Interviewer: The target is a galectin domain-containing protein from Bacillaceae.

Target sequence: MVIVLNNHELIARDVKLKDQNEKTELSFYFKVTSETYHDITVLLYENDFRVQIPEKNITFSATIGQYATSINNLYEEGKEGDFFLLLVEK

Starting minibinder: SKAARLRDYLRFLAFLARQAIEAAPDDDSEKYKAYRKALEILENGEGEKADEEAFSYFKRFKKITVANQ

Backbone model:
């Protein structure tokens, strides 16, 4: 599933969209490689997103509620990891 | 080089660990103790041995999680 955060396009897995306390929460995983994990720091620094899910025709504004990275030998060529984001509607 | 790539990955992991500690400054669990130890090693040492030692502390736990307030 494609999720767009500002101008960053992500291929999301295990997407969960729910309402909690009258606010939308969106959580998902995306793949991280030895070549892409640096881009995550840009996302974390922005921490203010126009969230778009084109397949569902959904758009809302959110900030990061939680994030997590798997730890492995991601610095080795060909290794992949997962990054988790939980976004909370503003 | 492999050593340079590890160093660079450790900068990323260190950034996340600092964020986790800032979000839970009073957490003294084994996970957070390991984060603090890894950061201490990276602040006080240089070179491949320090990098490998710091990485060993991060690897003790499968992921770094940061939950904002």
């Amino acid at each position: 599933m494609v999720i767009v955060l500002n101008n960053h396009e992500l291929i999301a897995r295990d997407v969960k969209l729910k309402d909690q306390n009258e606010k939308t929460e969106l959580s998902f995983y995306f793949k991280v490689t030895s070549e892409t994990y640096h881009d995550i720091t840009v996302l974390l620094y922005e921490n203010d997103f126009r969230v778009q899910i084109p397949e569902k025709n959904i758009t809302f504004s959110a900030t990061i509620g939680q994030y997590a990275t798997s730890i492995n030998n991601l610095y080795e060529e060909g290794k992949e990891g997962d990054f988790f984001l939980l976004l909370v509607e503003k | 080089s492999k050593a340079a790539r590890l160093r660079d990955y450790l900068r990323f992991l260190a950034f996340l660990a600092r964020q986790a500690i800032e979000a839970a400054p009073d957490d003294d669990s084994e996970k957070y103790k390991a984060y603090r130890k890894a950061l201490e090693i990276l602040e006080n040492g240089e070179g491949e041995k320090a990098d490998e030692e710091a990485f060993s502390y991060f690897k003790r736990f499968k992921k770094i999680t940061v939950a904002n307030q």

All structures and binding effects here are computed and would need confirming by experiment.

Does the binder's K63→W variant show enhanced affinity over the starting design?

Designer: Yes, predicted affinity is enhanced. On the binder's strand, K63 only grazes the target from A68 to I71. Tryptophan settles against target A68, T69 and S70 and reaches Y29 and D82. Its broad rings probably cover this surface better than a thin, charged chain can. This design becomes the parent, the basis for further edits.

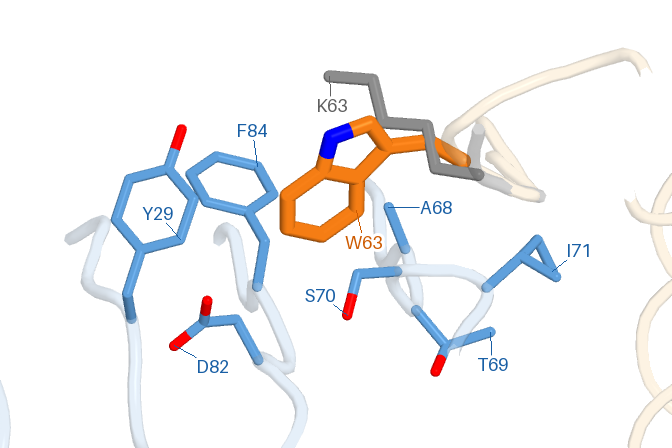
K63→W, with the old side chain gray, the new one orange and target residues, including Y29, T69 and D82, blue. Dashes in these pictures mark polar contacts in a single prediction; only those that persist from model to model count as bonds in the text.

Interviewer: How would you categorise Y9→S: affinity-enhancing, reducing or neutral?

Designer: Affinity-reducing, in the prediction. Y9, in the binder's first helix, lies against target Y37, N72, L74 and Y75 and hydrogen-bonds to the N72 backbone. Serine bonds to the backbone of L74 and Y75 instead, which apparently cannot make up for losing the ring.

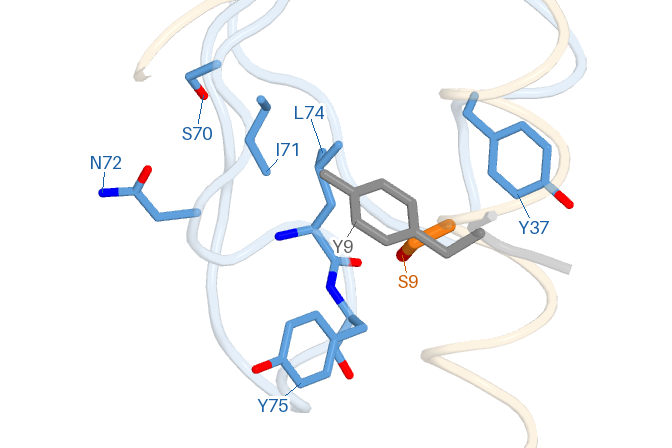
Y9→S beside target Y37, N72, L74 and Y75.

Interviewer: How does Y9→D affect the favourability of binding?

Designer: It is predicted to fall sharply. The binder can no longer be placed reliably on the target, so there are no new contacts to inspect. Aspartate may both forfeit the tyrosine's packing and put a charge where water has poor access. Y9 stays.

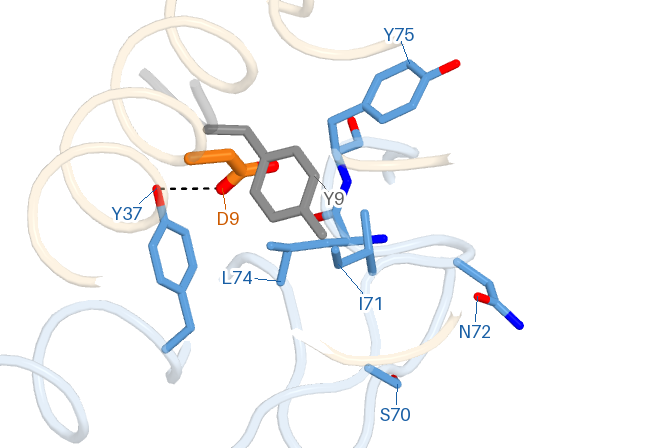
Y9→D with target Y37, N72, L74 and Y75.

Interviewer: Does W63→F enhance affinity over the parent?

Designer: No, computed affinity is diminished. Phenylalanine still covers target A68, T69 and S70 but loses Y29 and D82. An aromatic ring alone seems insufficient to match tryptophan, whose larger ring system spans the whole patch.

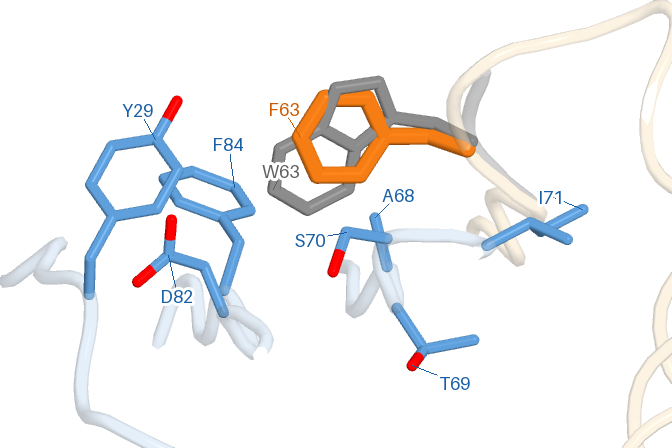
W63→F among target Y29, A68, T69, S70 and D82.

Interviewer: Which category does L16→R fall into?

Designer: Strongly affinity-reducing, as modelled. L16, in the first helix, rests on target Y67 and T69. With arginine, no trustworthy bound arrangement emerges. My inference is that a long, charged side chain is hard to accommodate against this part of the target's strand.

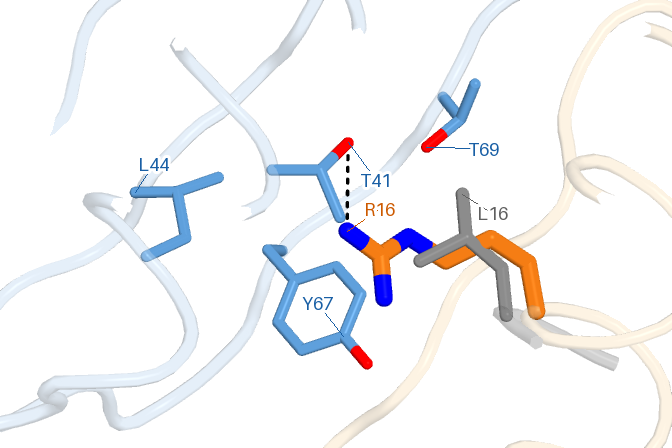
L16→R near target T41, L44, Y67 and T69.

Interviewer: What happens to the favourability of binding with L6→N?

Designer: It goes down in the prediction. Both side chains touch target Y75 from the first helix, but the binder's neighbouring R5 stops packing against Y75 and meets target S34. Leucine is probably a better partner for the aromatic ring than a polar amide, and may help position R5.

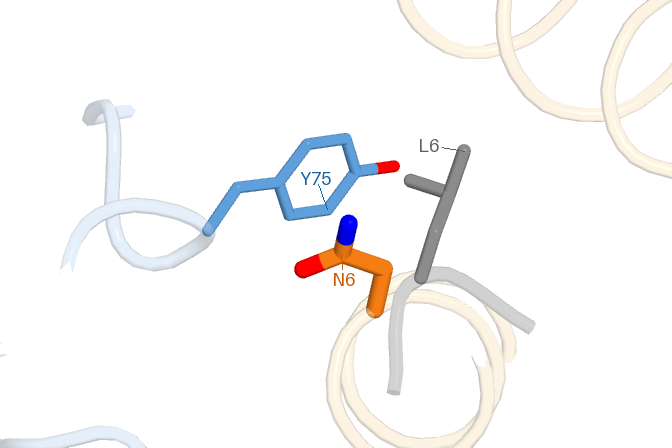
L6→N next to target Y75.

Interviewer: Does the D8→P design show enhanced affinity?

Designer: No, expected affinity is comparable. In the parent, D8 only brushes target Y37 and H38, and proline does likewise. Proline often disturbs a helix, yet no clear penalty appears at this spot in the first helix. The parent keeps D8.

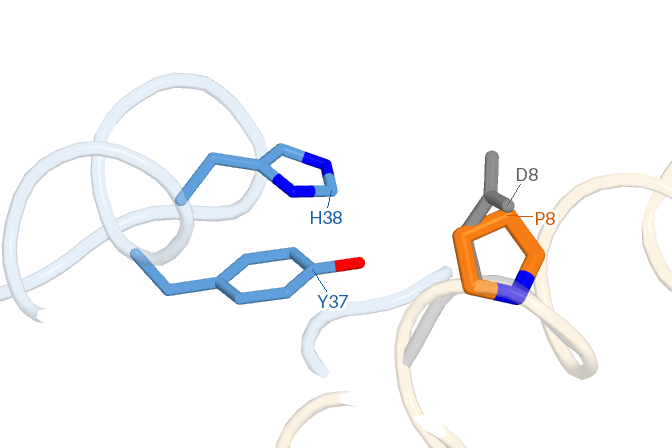
D8→P alongside target Y37 and H38.

Interviewer: How would you categorise L16→M?

Designer: Affinity-enhancing, by prediction. Methionine keeps leucine's contacts with target Y67 and T69 and adds A68 and F83. Its flexible, unbranched chain seems to reach farther while staying nonpolar, whereas arginine brings charge along with its length. M16 joins W63 in the parent.

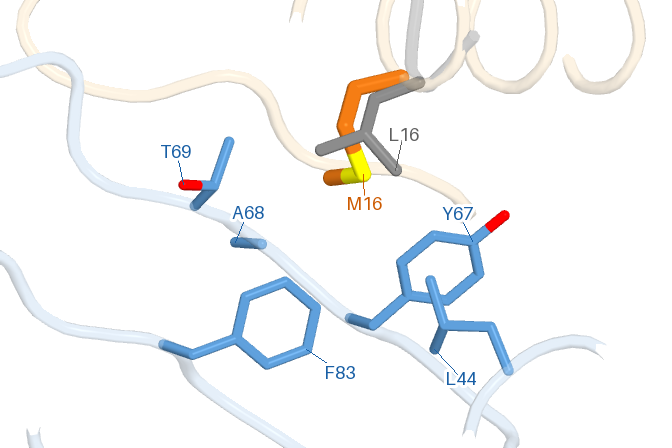
L16→M with target Y67, A68, T69 and F83.

Interviewer: How is the favourability of binding affected by R5→K?

Designer: It is essentially unaffected in the model. R5, in the first helix, lies along target Y75 and hydrogen-bonds to its backbone. Lysine retains the packing without the bond, suggesting that this bond adds little. R5 remains.

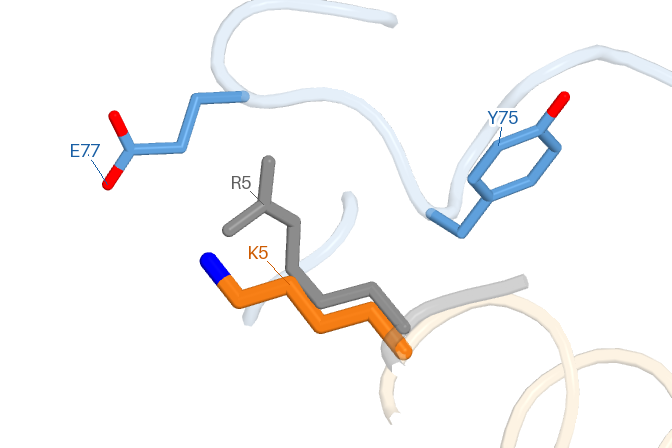
R5→K near target Y75 and E77.

Interviewer: Does A67→N in the binder improve on the parent's affinity?

Designer: Yes, predicted affinity is enhanced. The alanine, on the binder's strand, sits against target Q66, while asparagine only skims G65 and Q66. However, the binder's terminal Q69 now nestles against target G65 and forms a backbone hydrogen bond with it. The benefit may therefore be indirect, through longer pairing with the target's strand. N67 is carried forward.

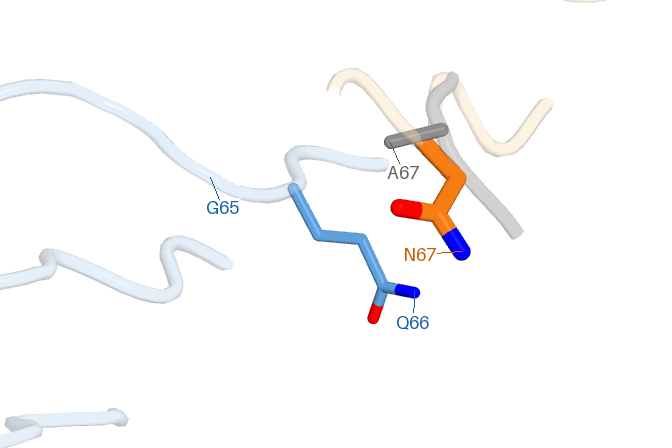
A67→N beside target G65 and Q66.

Interviewer: Is F61→L enhancing, reducing or neutral?

Designer: Affinity-neutral, as computed. In the loop before the binder's strand, either residue makes only glancing contact with target I71. Binder F58 gains contact with I71, without evident benefit, so F61 stays.

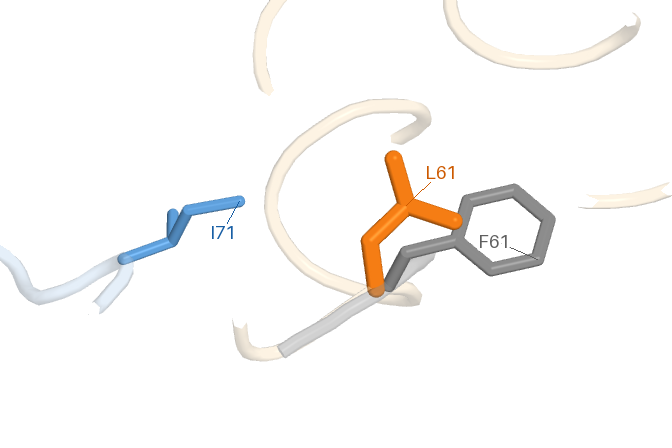
F61→L next to target I71.

Interviewer: What does N68→L do to the favourability of binding?

Designer: It is predicted to stay about level. This loop residue, just past the binder's strand, keeps its backbone hydrogen bond to target G65. Leucine adds packing against target I64, G65 and Y67, and the contacts don't explain why that brings no gain. The parent keeps N68.

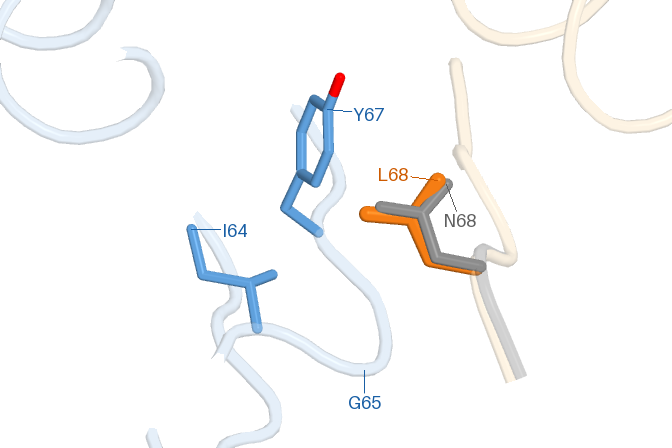
N68→L with target I64, G65 and Y67.

Interviewer: Does going back with M16→L enhance affinity over the present parent?

Designer: No, modelled affinity is diminished. Leucine holds on to target Y67 and T69 but gives up A68 and F83. This mirrors the earlier comparison, now with N67 present, and supports the idea that methionine's reach matters.

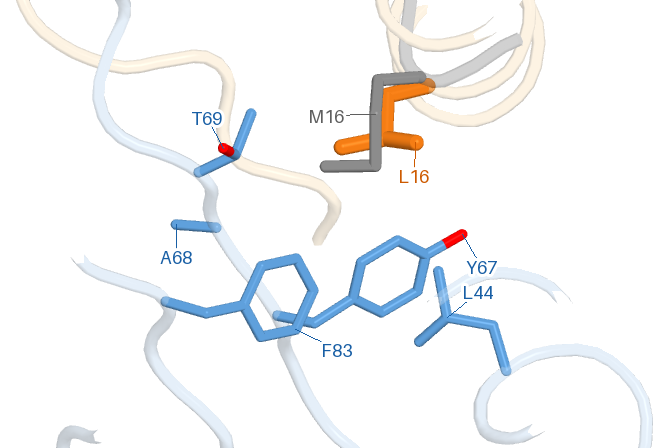
M16→L among target Y67, A68, T69 and F83.

Interviewer: How would you classify V66→K?

Designer: Strongly affinity-reducing, in the prediction. On the binder's strand, both residues touch target Y67 and pair with its backbone. Elsewhere, binder F12 loses target T69, binder T65 loses target Q66, and binder M16 trades target A68 for L44 and a hydrogen bond to Y67. These shifts don't obviously account for so large a drop. Valine favours strand geometry and is nonpolar, so lysine may weaken the strand or carry a poorly tolerated charge.

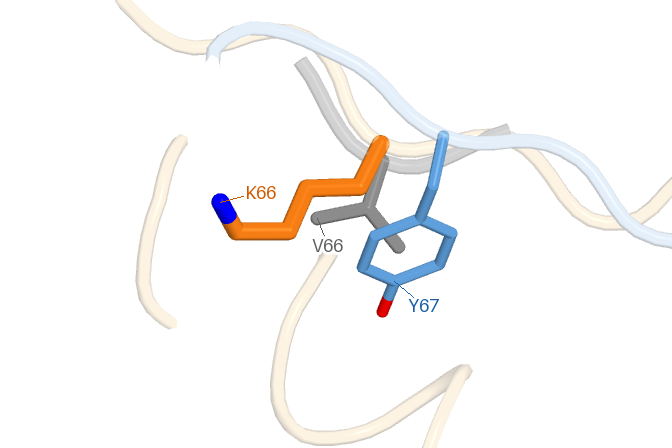
V66→K beside target Y67.

Interviewer: How does the favourability of binding respond to M16→S?

Designer: It goes down, as computed. Serine touches and hydrogen-bonds to target Y67 but loses A68, T69 and F83. Contacts shift along the first helix too: binder K2, R5 and D8 gain interactions, while Y9 loses its packing with target Y75, and both Y9 and F12 lose interactions with target Y37. Again, new polar bonds seem a poor exchange for nonpolar coverage.

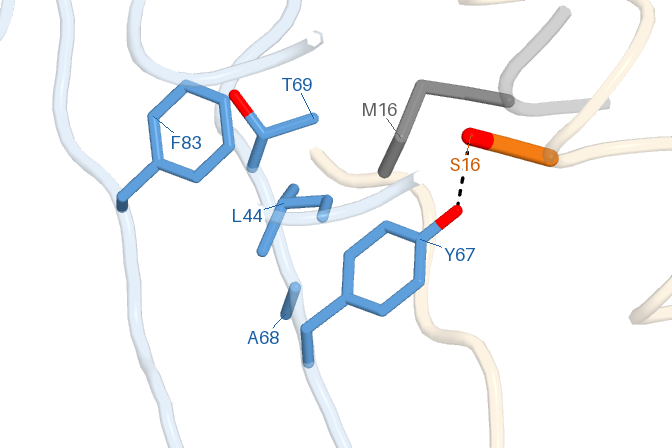
M16→S near target Y67, A68, T69 and F83.

Interviewer: Does K62→N show enhanced affinity over the parent?

Designer: No, predicted affinity is comparable. This binder loop position makes a backbone-to-backbone hydrogen bond with target I71 either way, which probably explains why the side chain swap matters little. K62 is retained.

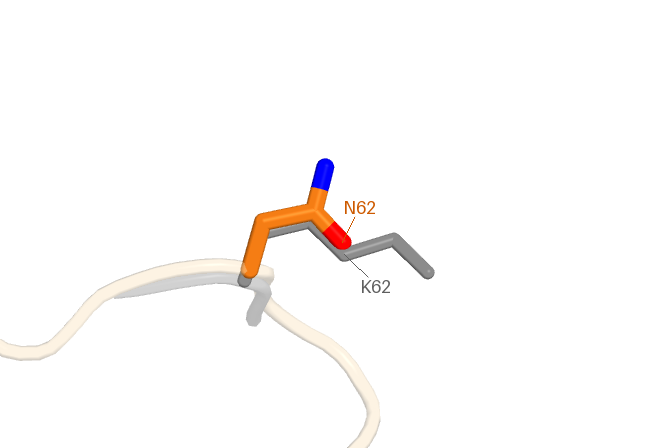
K62→N in close-up on the binder.

Interviewer: Which design is best overall?

Designer: The one carrying L16→M + K63→W + A67→N. It is predicted to bind far better than the start, and its interface is modelled with confidence.

Its sequence: SKAARLRDYLRFLAFMARQAIEAAPDDDSEKYKAYRKALEILENGEGEKADEEAFSYFKRFKWITVNNQ

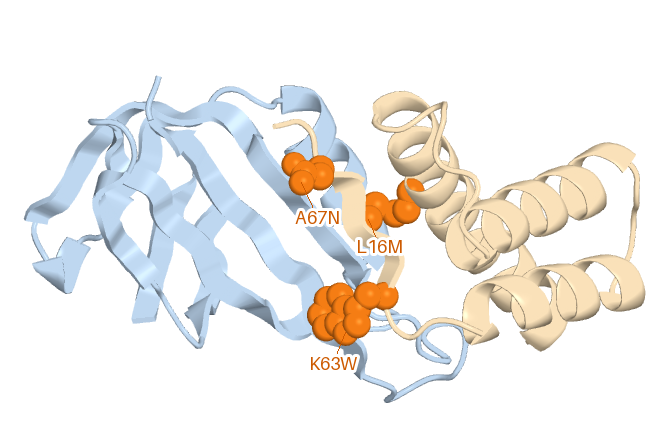
The whole final complex, with the target pale blue, the binder pale orange and the side chains of M16, W63 and N67 as orange spheres.

Interviewer: So what does this target want from a binder?

Designer: The predictions favour a strand and flanking loops that pair with the target's backbone from G65 to I71. Along that strand, they prefer tryptophan at binder position 63 to reach target Y29 and D82, valine over lysine at 66, and asparagine over alanine at 67, perhaps to help the tail pair.

They also favour a helix presenting aromatic and nonpolar side chains: leucine at 6 against target Y75, tyrosine at 9 among target Y37, L74 and Y75, and methionine at 16 extending to target F83. Binder F12, L13 and I64 add packing, though no edit tests them. Positions 5, 8, 61, 62 and 68 tolerate the replacements tried.

The predictions argue against smaller or more polar substitutes at 6, 9, 16 and 63, and most strongly against the charged residues tried at 9, 16 and 66.